Minibinder trials against a lipocalin-like protein

The target is a lipocalin-like domain-containing protein from Flavobacterium.

Target sequence: MKKLAVLLMSIGLFVSSCSSNDNNDNDNGGGKQDVSIIGKWELTKRGNILNGTELLLPITPEGGCSNDQIDFLENGNYKEIQYEYVNSKCKEYNNDGTWSKSNNILKNKDVLNNEFIYEILRLDETTLRLKITNGNDNTIYALTEYTRK

Starting binder: SIAAVLYLLARFIRKRAMKEGFREFSRRFGFVPPNPDDMTRRELKRQLRELLAYVKKHYPDDSETIRQLYFLIRQ

The structures and binding effects described here, however plausible, are computed predictions and have not been measured.

Trial 1 is M39L, which appears to raise predicted affinity over the starting design. Neither methionine nor leucine at this binder loop position keeps a contact with the target, and binder K56 loses its hydrogen bond to target N114, so the contacts do not explain the gain. This variant becomes the parent.

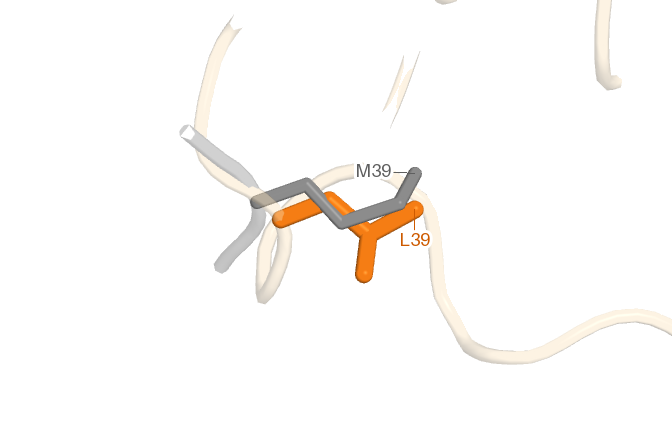
M39L, with the old side chain gray and the new one orange; target residues, blue in close-ups, are too distant to appear here. These views use one predicted model apiece and draw its polar contacts as dashes; the text counts only contacts that most of the models share.

Trial 2, R74M, weakens predicted affinity relative to the parent. In helix 3, the arginine rests against target I132 and hydrogen bonds to target N134. Methionine lies against target F116, Y118 and I132 but gives up that bond. The polar tip may be worth more than the added hydrophobic contact.

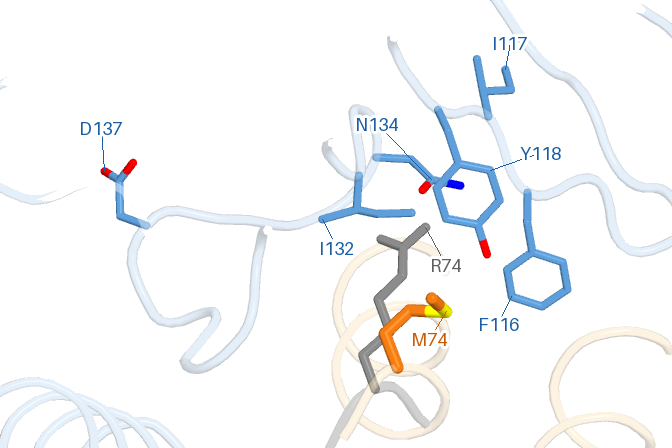
R74M beside target F116, Y118, I132 and N134.

Trial 3 is Y7F/R14F/L72Q, and the computed verdict is strongly destabilizing for binding. In the parent's helix 1, Y7 grazes target V15 and R46, while R14 touches target L8 and sits near target R46. Binder L72, in helix 3, has no lasting target contact. The variant cannot be placed reliably, and no single change can be blamed.

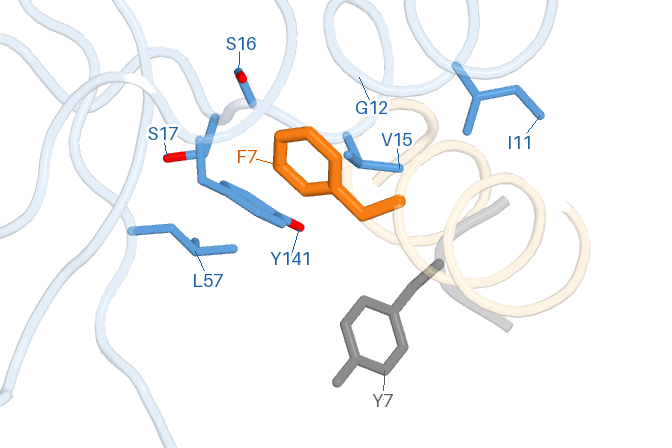
Y7F laid onto the parent's pose, near target I11, V15, L57 and Y141.

Trial 4, L6I/R41Q/I73V, has about the same predicted affinity as the parent. Binder position 6, in helix 1, trades target F14 for L13. Glutamine at 41, in helix 2, keeps the backbone hydrogen bond to target E84 and removes a positive charge near target R46. The shorter valine at 73, in helix 3, loses touch with target F116. Gains and losses may cancel, and the parent stays.

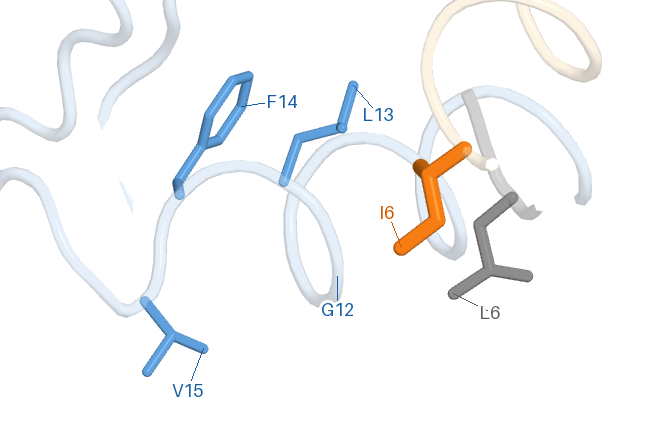
L6I beside target L13 and F14.

Trial 5, A10R, lowers modelled affinity. The helix 1 alanine only brushes target I11 and V15, whereas arginine lies against both and hydrogen bonds to target Y141. Placing a charge beside hydrophobic residues may cost more than the new contacts return.

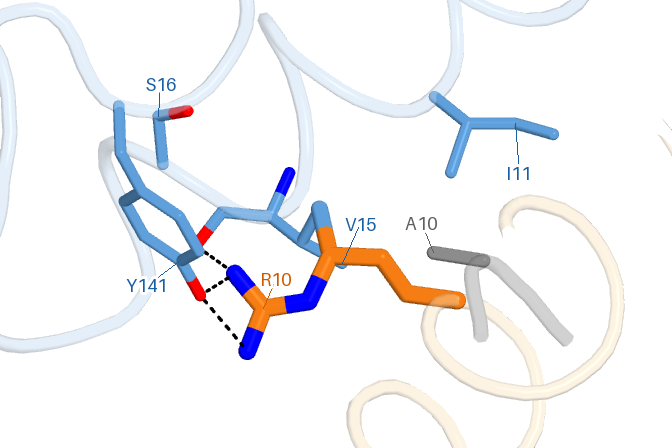
A10R with target I11, V15 and Y141.

Trial 6, R41E/R46Y/I73M, is predicted to destabilize binding severely. In the parent, R41 bonds through its backbone to target E84, and I73 touches target F116. Binder R46, in helix 2, leans on target Y93 and hydrogen bonds to target N95 and the backbone of N94. The variant has no dependable pose to show which change matters.

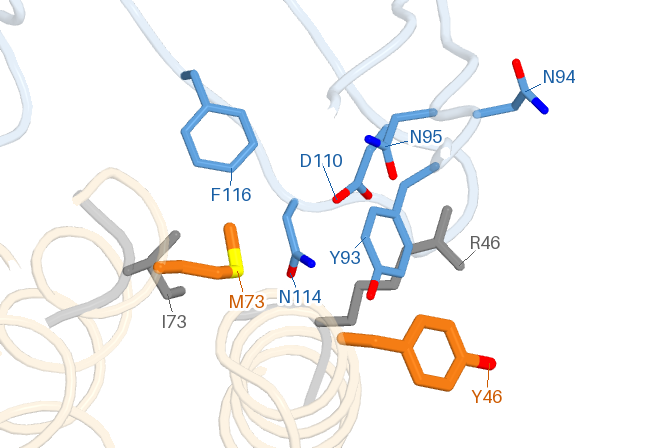
R46Y/I73M with target Y93, N94, N95 and F116.

Trial 7, I13P/R46K/R74A, has far lower predicted affinity than the parent. Binder I13, in helix 1, had nestled against target L7, L8 and I11, while binder R46 and R74 supplied hydrogen bonds. The variant's placement is uncertain. Proline can break a helix and alanine cannot replace arginine's bond to target N134, but these possible causes are not separated.

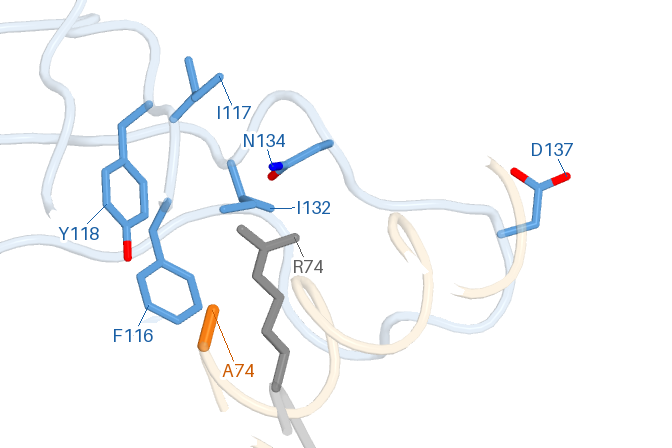
R74A near target F116, I132 and N134.

Trial 8, R14P, weakens predicted affinity. Proline removes a positive charge near target R46 but also loses the contact with target L8. The binder shifts, breaking the salt bridge from its R11 to target E62 and the hydrogen bond from its R74 to target N134. Distortion of helix 1 is a likely cause.

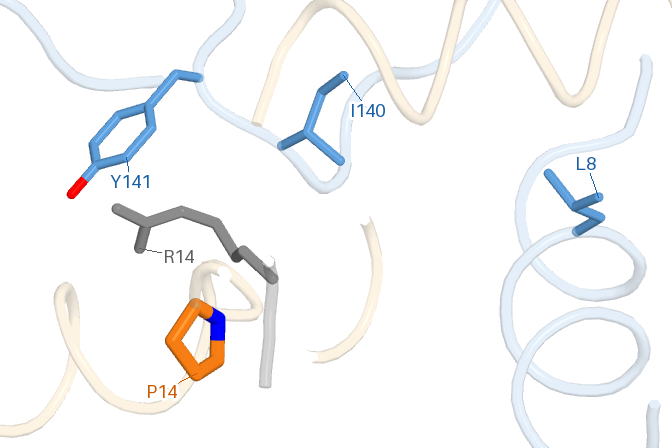
R14P with target L8, I140 and Y141.

Trial 9 is Y7D/I13L/Q68K, and the modelled effect on binding is destabilizing. Aspartate at 7 turns a glancing contact into a salt bridge with target R46. Leucine at 13 keeps target L7, L8 and I11 as neighbours, and lysine at 68, in helix 3, settles against target M1, which glutamine only skimmed. These favorable-looking contacts do not account for the loss.

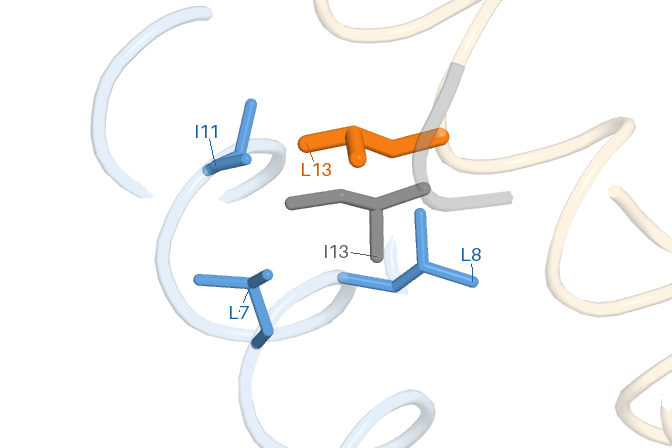
I13L against target L7, L8 and I11.

Trial 10, A10D, falls below the parent in predicted affinity. Aspartate replaces alanine's light touch on target I11 and V15 with a hydrogen bond to target Y141, while binder R11 loses its salt bridge to target E62. Since both charges fare worse here, the position probably prefers a small, neutral side chain.

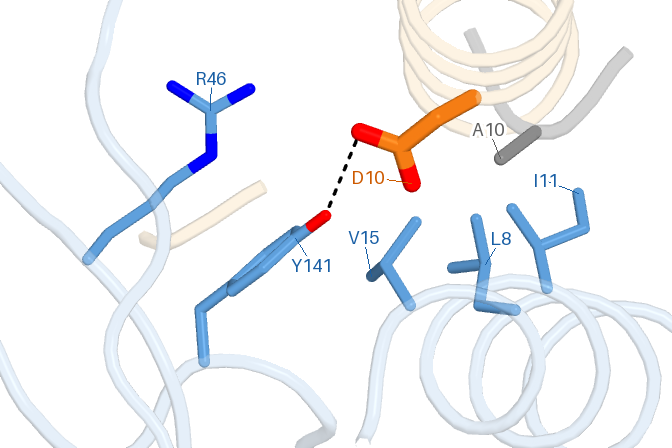
A10D near target I11, V15, R46 and Y141.

Trial 11, T40S/R42Y/K56R, improves predicted affinity. Serine at loop position 40 keeps the hydrogen bonds to target E84 and Y93 but lets go of V86. In helix 2, tyrosine at 42 forfeits a salt bridge to target D68 while retaining contact with target Q82, E84 and Y93, and arginine at 56 preserves the bond to the backbone of target N113. Binder A53 and R67 newly reach target L112 and G135, respectively. The credit cannot be divided, and all three changes join M39L in the parent.

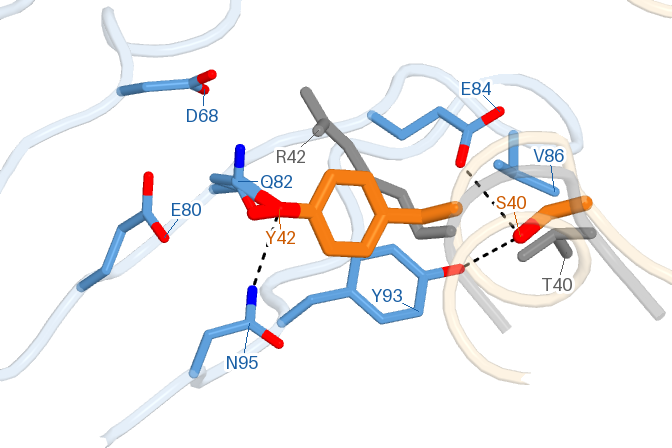
T40S/R42Y with target D68, Q82, E84, V86 and Y93.

Trial 12, F71Y, is computed to be roughly neutral for binding. This helix 3 ring exchanges target L8 and N136 for T139, apparently an even trade. The parent keeps phenylalanine.

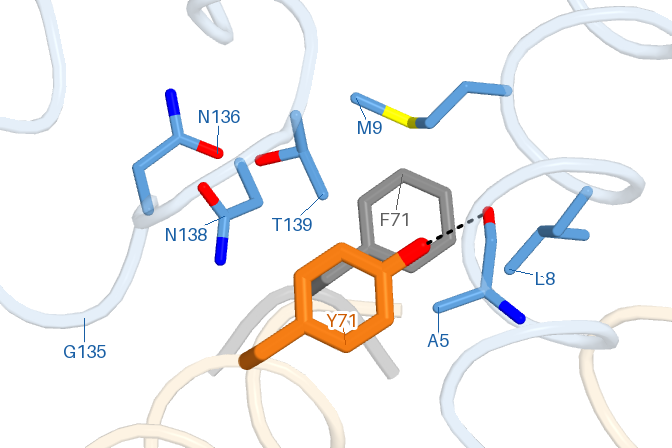
F71Y among target L8, N136 and T139.

Trial 13, L72S, shows much lower predicted affinity than the parent and yields no trustworthy pose. The leucine makes no persistent target contact, so it may instead hold the binder's helices together. That reading also fits trial 3, which included a polar residue here.

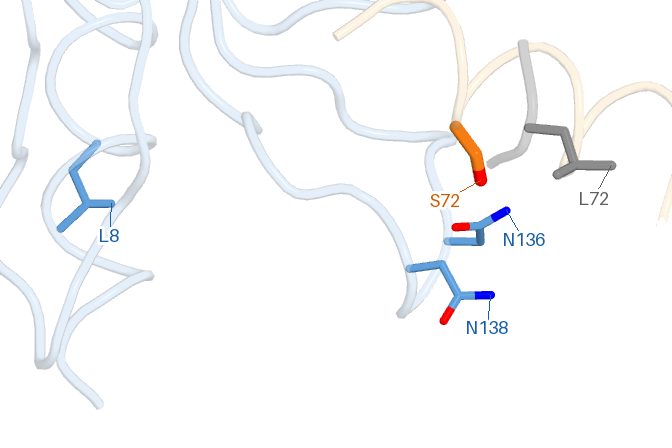
L72S with target L8, N136 and N138.

Trial 14, R41E, strengthens predicted affinity. Both residues bond through the backbone to target E84, and glutamate even brings a like charge near it, so the local contacts do not explain the gain. Elsewhere, binder L6 picks up target L57, and binder Y7 picks up target I59 and T60, perhaps outweighing polar contacts lost by binder S40, E43 and R46. R41E is carried forward, a reminder that the combination in trial 6 could not establish its individual effect.

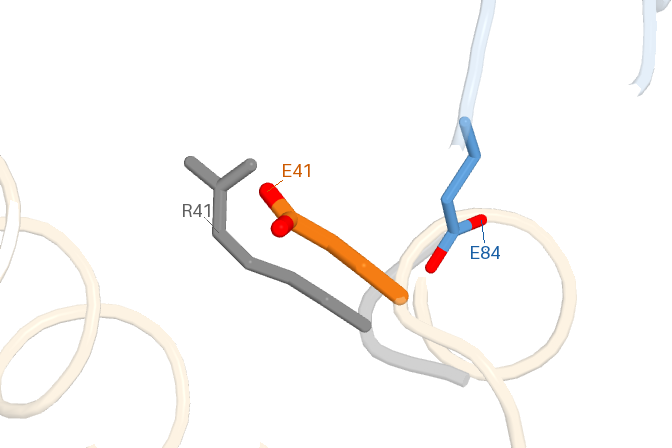
R41E beside target E84.

Trial 15 is L6Y, and the predicted verdict is destabilizing for binding. Leucine touches target F14 and L57, whereas tyrosine spreads across target L8, I11, G12, L57 and Y141. Meanwhile, binder R67 and F71 lose their packing against target N136 and Y141, respectively. The larger ring may disturb the seating of helix 3.

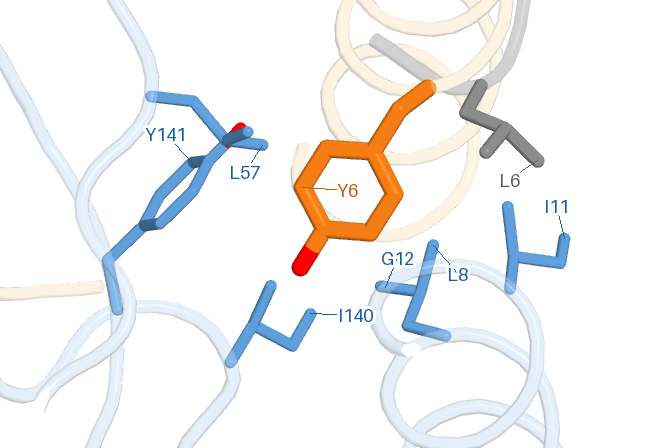
L6Y, with the old binder laid onto the new pose, among target L8, I11, L57 and Y141.

Trial 16, A3L, appears to exceed the parent in predicted affinity. Alanine, near the start of helix 1, has no stable target contact, while leucine just reaches target L57. It may extend the hydrophobic patch beside binder L6, though so faint a contact is a thin explanation. The change is kept.

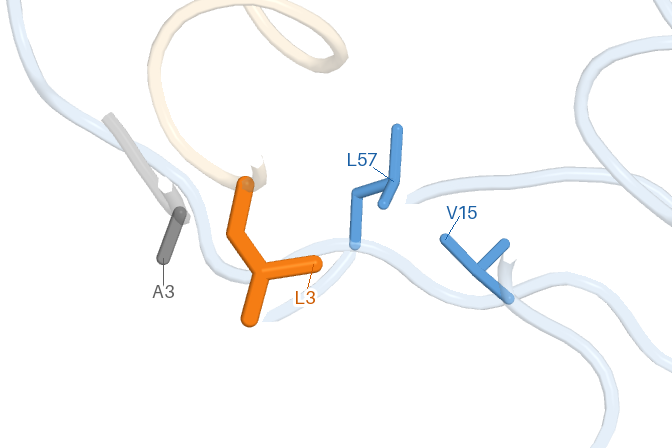
A3L near target V15 and L57.

The best design overall is A3L/M39L/T40S/R41E/R42Y/K56R, predicted to bind far better than the start, with a confidently modelled interface.

Final binder: SILAVLYLLARFIRKRAMKEGFREFSRRFGFVPPNPDDLSEYELKRQLRELLAYVRKHYPDDSETIRQLYFLIRQ

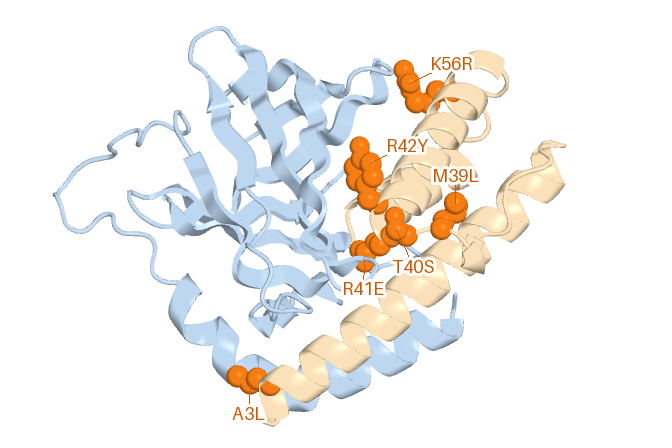
The final complex, with the target pale blue, the binder pale orange and side chains that differ from the start as orange spheres.

The predictions favor a binder that engages this target with all three helices. In helix 1, they favor leucines at 3 and 6 near target L57, with binder Y7 against target I59 and T60 and a positive R11 paired with target E62. Around the start of helix 2, a hydroxyl at 40 and the backbone at 41 and 42 hold target E84, with glutamate preferred over arginine at 41 and a tyrosine at 42 against target Y93. Farther along, binder R49, L52 and R56 meet target N113 or N114.

In helix 3, binder Y70 and I73 cover target F116, while R67 and an aromatic residue at 71 engage the target loop around N136. Arginine is favored at 74, where it finally combines packing with a salt bridge to target E80 and a hydrogen bond to target Y118.

The predictions disfavor charge at binder position 10, tyrosine at 6, proline within helix 1 and a polar replacement for L72. Added contacts alone are a poor guide, since several variants gain them and still lose predicted affinity.